The binder covered a mostly helical surface of non-specific lipid-transfer protein 2 from Actinidia deliciosa, where a hydrophobic patch lay among charged and polar side chains.

Target sequence: TVSCGQVDTALTPCLTYLTKGGTPSTQCCSGVRSLKSMTGTKVPDRQAACNCLKQAAARYQGIKDAAAALSQKCGVQLSVPISRSTDCSKIS

Starting antibody Fv: VH: QVQLQQWGAGLLKPSETLSLTCAVYGGSLRGYIGSWIRQPPGKGLEWIGEIFYNGVTNYNPSLKSRVTMSVDTSKNQFSLKVSSVTAADTAVYFCARSSFVTRAFDVWGKGTTVTVSS VL: QSVLTQPPSASGTPGQRVSISCSGSSSNIGEGFVWWYQQLPGTAPKLLIFENDKRPSGVPDRFSGSKSGTSASLAISGLRSEDEADYYCAALDWDEMALVFGTGTKVTVL

Predicted structure:
């Protein structure tokens, strides 16, 4: 299953965008594409990634708006949101 | 492989400012978060706060008014200052690193004993 | 509220199983992950368990973690003399946005 270390590797290039806003870098959006790939077909992978993304979304109070916009700004459709409020047990 | 080395003055008088530095060897501080944790003699661990490699900080609310952290990515270092120290600040101070998502402290410094005279 | 409660001590003889509880709240353990750290005498803490029940490379499988509701547990099976140490749980408190450690448990091998 997906580990939080894998999610960490994917999202680390997005840290400046997530904490300071603006435009995600090319490296950040490449990480978002990797996140989509690792969550592609299997429910357990999506649920595991969901729990890791909740931890990331809660790391810093101001991340909420930046995280909500990340997939759109990178042009990547994620099946798992980057949000503290997600009920990961209900991801299918 | 990755190691943290830390240094700073170990003996202070009340009201002075504690200043400690932590350097990363065998790896880069970029993409990571530096943290400080302290342990008073015979007591448990207390998280002081953290600094992201881009300078963003998050401090323990109980200490926030006296704590300042800084980072210098060109020197691969991050630092802690605690102002207006008292005997209650006597502790072993550890630096540690973590990553954005996992939050685990996977690498720790060896600790610096700081004593504030009575 | 920014403290996770652990028993102050636990003991066992070599080969026994010792369990350490970690009691939190809905704002910390109930909402997120639990970490465990081992601190041998005179040394810095070492990561023992992350993401509730996962072991880093090099940590023996006789250490296991679990979480249920607002509580977590660390179990040491096949207790050995080198396991004599202080053990701390940790969790993020989501209301305070601060990392909190448990009060610590000294494990003694008899």
């Amino acid at each position: 299953t997906v580990s939080c270390g894998q999610v960490d590797t994917a999202l680390t290039p997005c840290l400046t965008y997530l904490t300071k806003g603006g435009t995600p870098s090319t490296q950040c959006c490449s990480g978002v594409r990797s996140l989509k790939s690792m969550t592609g077909t299997k429910v357990p992978d999506r649920q595991a990634a969901c729990n890791c993304l909740k931890q990331a979304a809660a790391r810093y109070q101001g991340i909420k708006d930046a995280a909500a916009a990340l997939s759109q700004k990178c042009g990547v459709q994620l099946s798992v949101p980057i949000s503290r409020s997600t009920d990961c047990s209900k991801i299918s | 492989q990755v190691q943290l080395q830390q240094w700073g003055a170990g003996l202070l008088k009340p009201s002075e400012t504690l200043s400690l530095t932590c350097a990363v060897y065998g790896g880069s501080l970029r993409g990571y978060i530096g943290s400080w944790i302290r342990q008073p003699p015979g007591k448990g661990l207390e998280w002081i706060g953290e600094i992201f490699y881009n300078g963003v900080t998050n401090y323990n609310p109980s200490l926030k008014s006296r704590v300042t952290m800084s980072v210098d990515t060109s020197k691969n270092q991050f630092s802690l200052k605690v102002s207006s120290v008292t005997a209650a600040d006597t502790a072993v101070y550890f630096c540690a690193r973590s990553s954005f998502v996992t939050r685990a402290f996977d690498v720790w410094g060896k600790g610096t004993t700081v004593t504030v005279s009575s | 509220q920014s403290v996770l409660t652990q028993p102050p001590s636990a003991s066992g003889t070599p080969g026994q199983r010792v369990s350490i509880s970690c009691s939190g709240s809905s704002s910390n353990i109930g909402e997120g992950f639990v970490w465990w750290y081992q601190q041998l005498p005179g040394t810095a803490p070492k990561l023992l368990i992350f993401e509730n029940d996962k072991r880093p490379s090099g940590v023996p499988d006789r250490f296991s973690g679990s979480k249920s509701g607002t509580s977590a547990s660390l179990a040491i099976s096949g207790l050995r003399s080198e396991d004599e140490a202080d053990y701390y749980c940790a969790a993020l408190d989501w209301d305070e946005m601060a990392l909190v450690f448990g009060t610590g448990t000294k494990v003694t091998v008899l």

All structures and binding outcomes described here were predicted by computer, not measured. Numbering runs sequentially along each chain rather than by an antibody scheme. Binder residues are marked heavy or light, and all others belong to the target.

The first mutant combined heavy E50Q and V101M. Heavy Glu50 had formed a salt bridge with Arg59, while heavy Val101 had rested against Cys4, Val7, Asp8 and Cys52. The modelled interface deteriorated sharply, and no reliable binding geometry emerged. Lost charge pairing or crowding by the longer methionine could have been responsible.

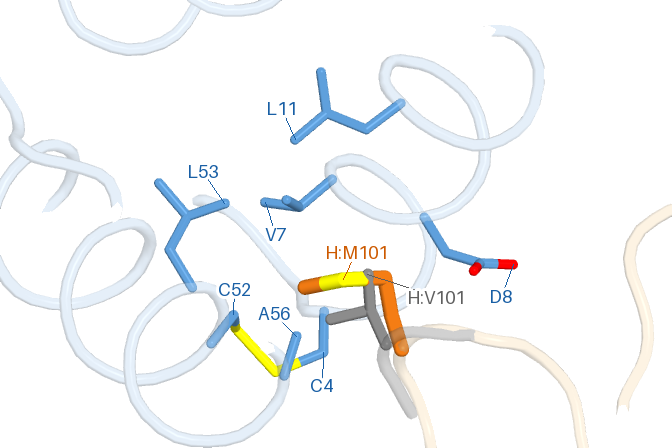
Heavy V101M near Val7, Asp8 and Cys52, with the old side chain gray, the new one orange and target residues blue. Throughout, dashed lines are the polar contacts of just the one model drawn; the text counts only contacts that most of the models share.

Heavy S99K and R103Y were also made on the starting design. The serine had hydrogen-bonded to Asp8; the arginine had bonded to the Gln55 backbone and lain against Arg59. The modelled interface improved, and both replacements were kept. Lysine leaned on Asp8 and tyrosine on Arg59, so relief of repulsion between two arginines plausibly contributed.

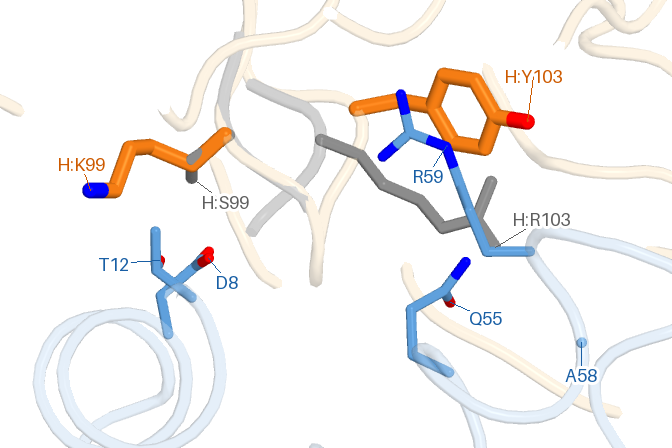
Heavy S99K and R103Y with Asp8, Gln55 and Arg59.

Heavy K99Q and T102L replaced the lysine beside Asp8 and a threonine touching Cys4 and Arg59. The modelled interface was essentially unchanged, and neither was retained. Glutamine and the leucine backbone both hydrogen-bonded to Asp8, perhaps offsetting lost contact with Cys4.

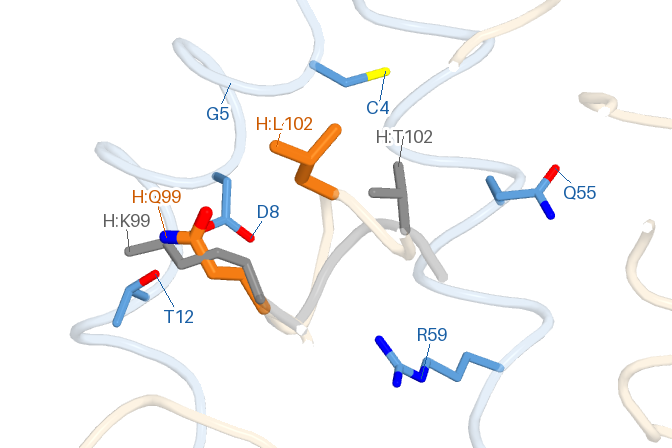
Heavy K99Q and T102L with Cys4, Asp8 and Arg59.

Light E51Y and D95E altered a glutamate touching Cys4 and an aspartate then paired with Arg84. Relative to the best design so far, the modelled interface deteriorated. Tyrosine still met Cys4, but light Glu95 found no lasting partner, suggesting that its extra length spoiled the salt bridge.

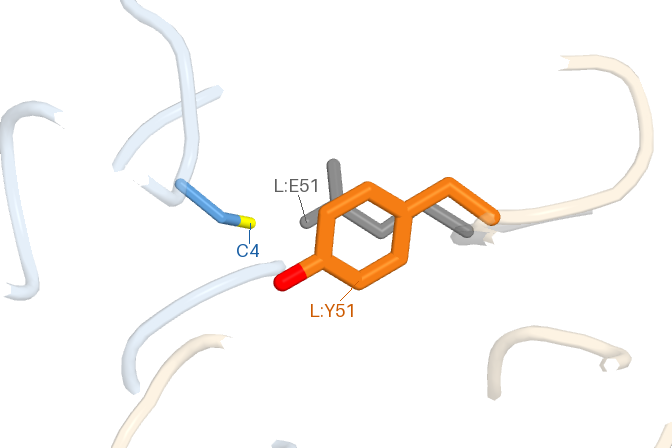
Light E51Y beside Cys4.

In heavy E50W and T57V, the original residues had respectively paired with Arg59 and grazed Tyr60. The modelled interface probably deteriorated, and the mutant was set aside. Valine remained peripheral. Tryptophan lay against Arg59 and bonded to its backbone, which may not have compensated for the missing negative charge.

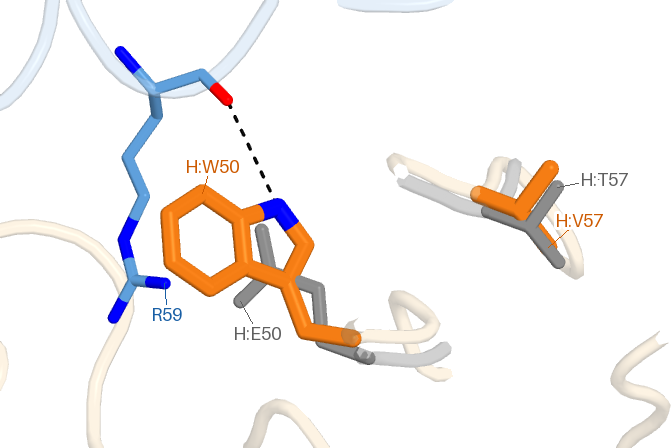
Heavy E50W and T57V with Arg59.

Heavy I33V and T102R changed an isoleucine that brushed Arg59 and the threonine contacting Cys4 and Arg59. With these the modelled interface improved, giving a new best design so far. Valine stayed marginal, whereas arginine extended across Cys4, Gly5 and Asp8 and bonded to Asp8 through its backbone. Broader coverage near an acidic residue was a likely benefit, although the replacements were not tested apart.

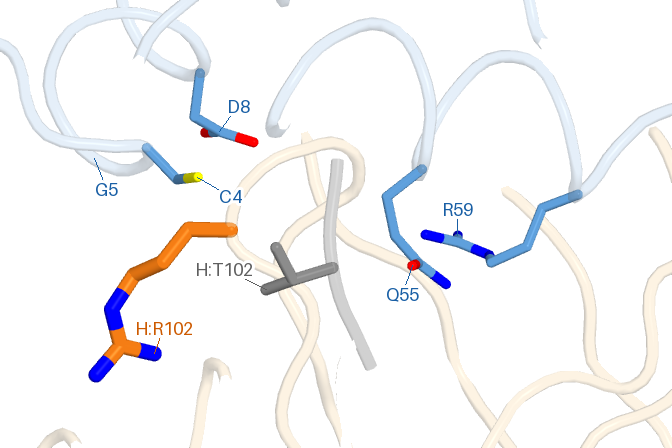
Heavy T102R with Cys4, Gly5 and Asp8.

Heavy Y53F and T57F replaced a tyrosine on Leu15 and the threonine at the edge of Tyr60. The modelled interface held about steady, and neither was adopted. Heavy Phe53 preserved the Leu15 contact, implying little need for the hydroxyl, while heavy Phe57 made no persistent contact.

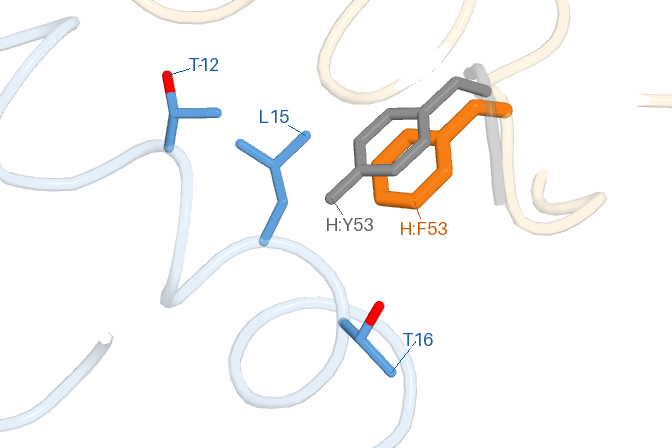
Heavy Y53F with Thr12, Leu15 and Thr16.

Heavy K99T, R102T and Y103R together removed the lysine on Asp8, the arginine spanning Cys4 to Asp8, and the tyrosine on Arg59. The modelled interface deteriorated, even though both threonines hydrogen-bonded to Asp8 and heavy Arg103 bonded to Gln55 and Ala58. Reduced coverage and renewed positive charge beside Arg59 may have outweighed those bonds.

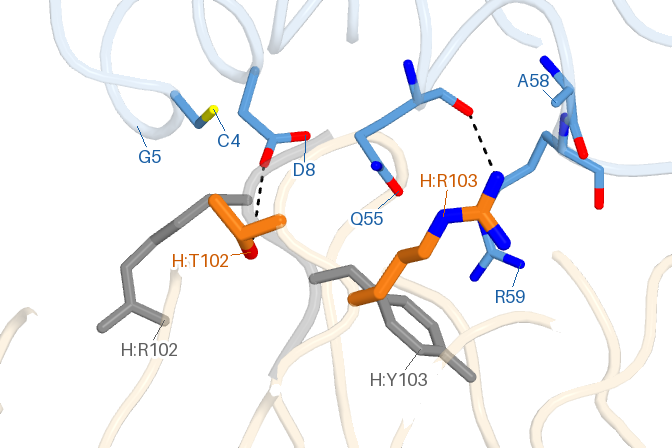
Heavy R102T and Y103R with Asp8, Gln55 and Arg59.

The next mutant carried heavy G31T and F100D. The glycine had scarcely reached Thr12; the phenylalanine had nestled against Leu15 and Ala56, with backbone bonds to Asp8 and Arg59. A large deterioration of the modelled interface followed, and the binder could not be placed with confidence. Putting a carboxylate into a hydrophobic patch was a likely cause, though losing glycine's flexibility may also have mattered.

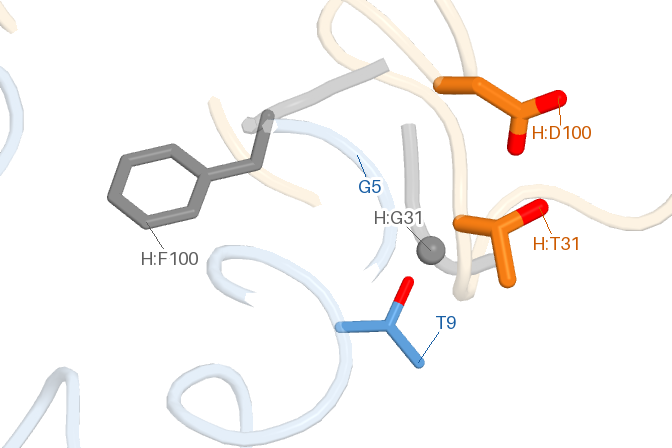
Heavy F100D and G31T with Gly5 and Thr9, the old binder superimposed on the new pose.

Heavy N54Y was paired with light W94Q. The asparagine had bonded to Thr19 and Lys20, and the tryptophan had covered Lys54, Gln55, Ala58 and Arg84. The modelled interface changed little, so neither was carried forward. Tyrosine added contact with Leu15 and Thr16, while glutamine held only Ala58 and Arg84, possibly balancing a gain against a loss.

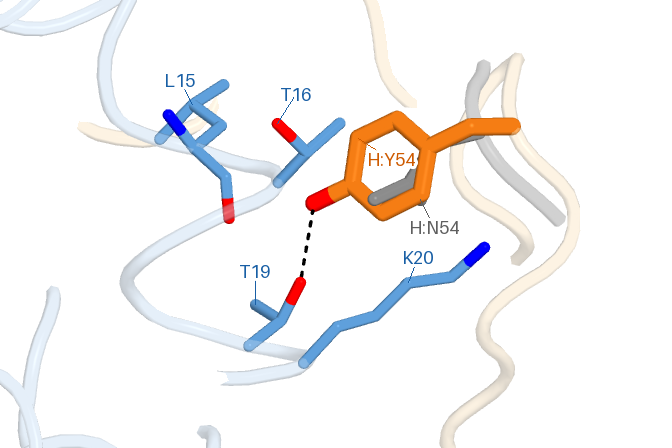
Heavy N54Y with Leu15, Thr16, Thr19 and Lys20.

Heavy N54K and light W94T replaced the same asparagine by Thr19 and Lys20 and the same broadly contacting tryptophan. Again the modelled interface stayed about level, and the pair was dropped. Lysine kept just a backbone bond to Lys20, and threonine touched only Ala58, suggesting that neither original side chain was essential.

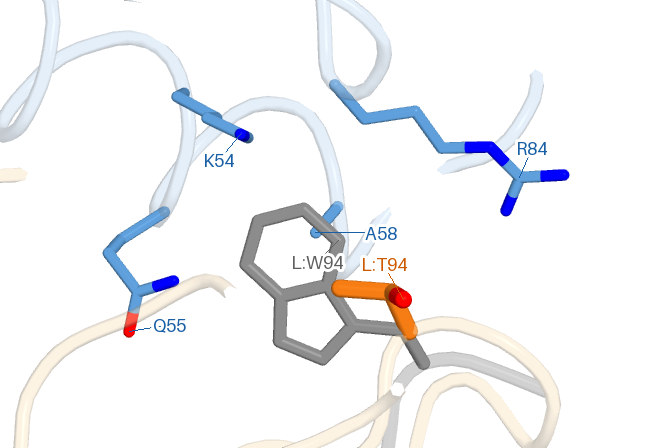
Light W94T with Lys54, Gln55, Ala58 and Arg84.

Heavy N54E and V101W changed that asparagine and the valine seated against Val7, Asp8 and Cys52. The modelled interface deteriorated greatly. Yet glutamate formed a salt bridge with Lys20, and tryptophan reached Leu11, Leu15, Leu18 and Leu53. These contacts did not explain the result, although the bulky ring may have shifted the binder, as heavy Tyr53 and heavy Val56 lost contacts.

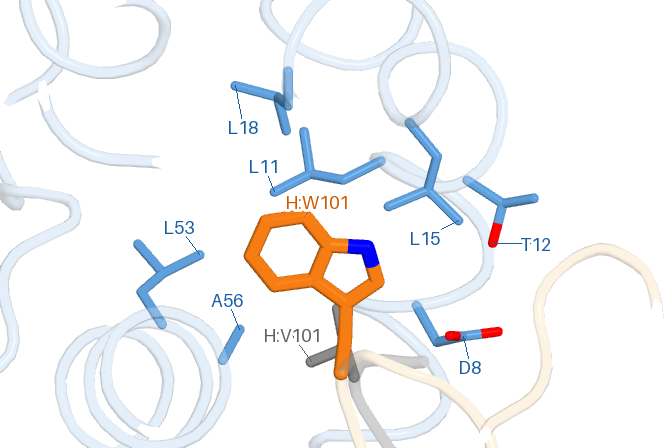
Heavy V101W with Leu11, Leu15, Leu18 and Leu53.

Heavy F52L, N54H and Y103E replaced a phenylalanine on Leu15 and Thr19, the asparagine by Thr19 and Lys20, and the tyrosine on Arg59. In this mutant the modelled interface deteriorated. Leucine met Leu15 and Tyr60, histidine added Leu15 and Thr16, and glutamate paired with Arg59. The new salt bridge may have been worth less than one or both lost aromatic rings.

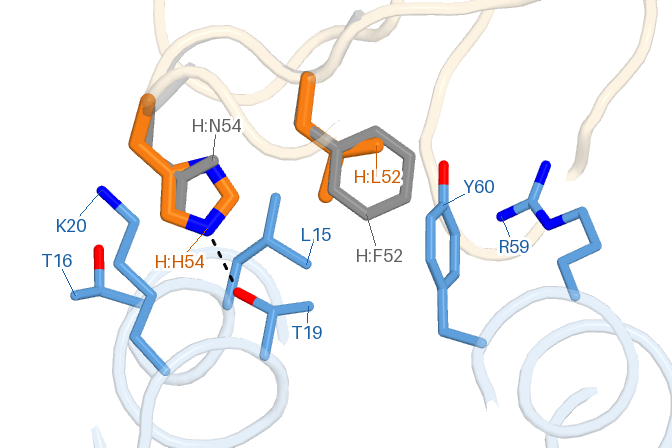
Heavy F52L and N54H with Leu15, Thr19, Lys20 and Tyr60.

Heavy E50D and V56H came with light W94E. The old residues had supplied the Arg59 salt bridge, contact with Thr19, Lys20 and Tyr60, and the broad contact around Ala58 and Arg84. The modelled interface deteriorated. Light Glu94 paired with Arg84, but histidine touched only Thr19, and aspartate hardly reached Arg59, apparently being too short to maintain the bridge.

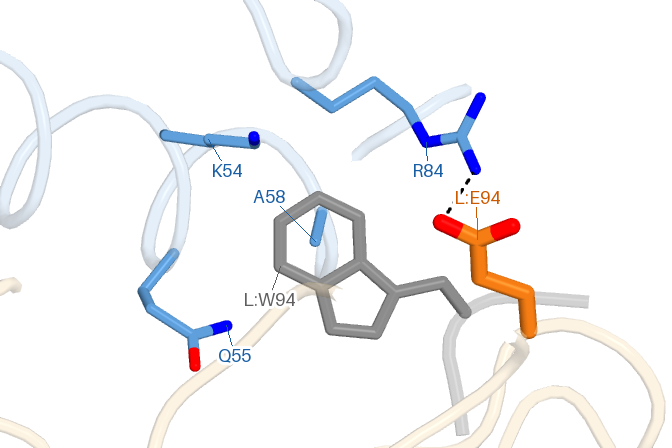
Light W94E with Lys54, Ala58 and Arg84.

Heavy N54H and K99R were combined with light W94Q, replacing the asparagine by Thr19 and Lys20, the lysine on Asp8, and the tryptophan around Ala58 and Arg84. The modelled interface improved slightly, and all three were kept. Histidine hydrogen-bonded to Thr16, arginine formed a salt bridge with Asp8 and a hydrogen bond to Thr12, and glutamine touched only Ala58. The new polar bonds may have narrowly outweighed the lost packing.

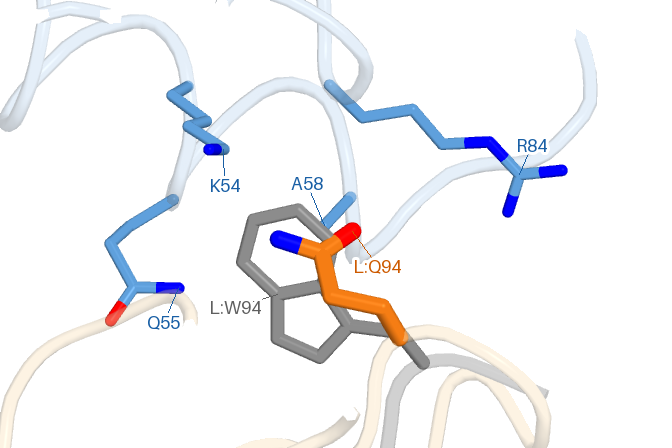
Light W94Q with Lys54, Gln55, Ala58 and Arg84.

Heavy H54F and R102K, with light G32S, changed the histidine on Thr16 and Lys20, the arginine over Cys4, Gly5 and Asp8, and a glycine skimming Gln55. The modelled interface was much the same, and none was retained. Phenylalanine traded the Thr16 hydrogen bond for wider packing, and serine bonded to Gln55. Lysine reproduced the arginine's contacts, suggesting that either long, positive side chain could serve.

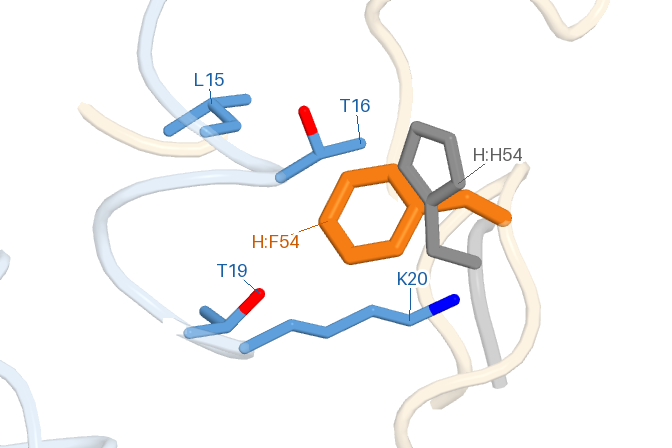
Heavy H54F with Leu15, Thr16, Thr19 and Lys20.

Heavy R99Y and V101N replaced the arginine bonded to Asp8 and Thr12 and the valine against Val7, Asp8 and Cys52. The modelled interface deteriorated severely, leaving no dependable arrangement of the complex. A polar amide in the valine's largely nonpolar seat, loss of the salt bridge, or both could have accounted for this.

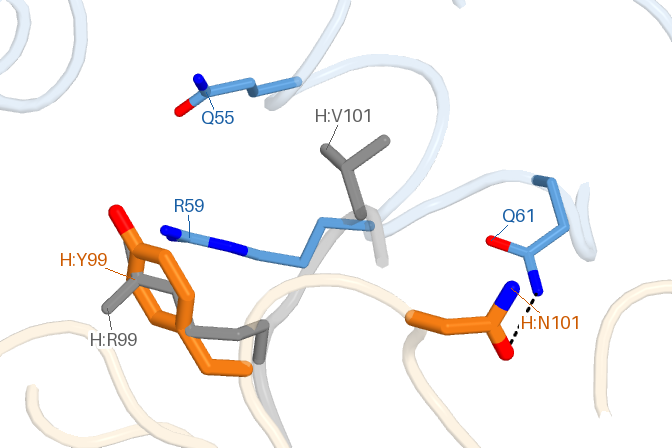
Heavy R99Y and V101N with Gln55, Arg59 and Gln61, the old binder superimposed on the new pose.

The best design overall carried heavy I33V, N54H, S99R, T102R and R103Y, together with light W94Q. Its modelled interface was predicted with confidence and had improved greatly over the start.

Final sequence: VH: QVQLQQWGAGLLKPSETLSLTCAVYGGSLRGYVGSWIRQPPGKGLEWIGEIFYHGVTNYNPSLKSRVTMSVDTSKNQFSLKVSSVTAADTAVYFCARSRFVRYAFDVWGKGTTVTVSS VL: QSVLTQPPSASGTPGQRVSISCSGSSSNIGEGFVWWYQQLPGTAPKLLIFENDKRPSGVPDRFSGSKSGTSASLAISGLRSEDEADYYCAALDQDEMALVFGTGTKVTVL

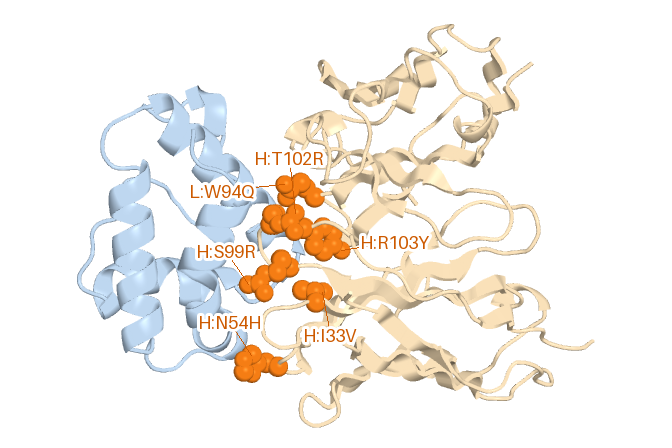
The final complex, with the target pale blue, the binder pale orange and side chains that differ from the start as orange spheres.

The predictions favored a binder that filled the hydrophobic patch and engaged Asp8 and Arg59 around it. At the center, they preferred heavy Phe100 against Leu15, Ala56 and Ile63, and a compact, nonpolar heavy Val101 against Val7 and Cys52. Near Asp8, they favored arginine at heavy 99, by a small margin, and arginine or lysine at heavy 102. Arg59 was best served by glutamate at heavy 50 and a neutral aromatic tyrosine at heavy 103, with heavy Phe52 supporting the interface at Thr19 and Tyr60. Heavy 54 and light 94 tolerated varied side chains.

Because replacements always came in groups, the features to avoid remained inferences: charge at heavy 100, bulk or polarity at heavy 101, a shorter or uncharged residue at heavy 50, and positive charge at heavy 103. Additional contacts alone did not ensure better predicted binding.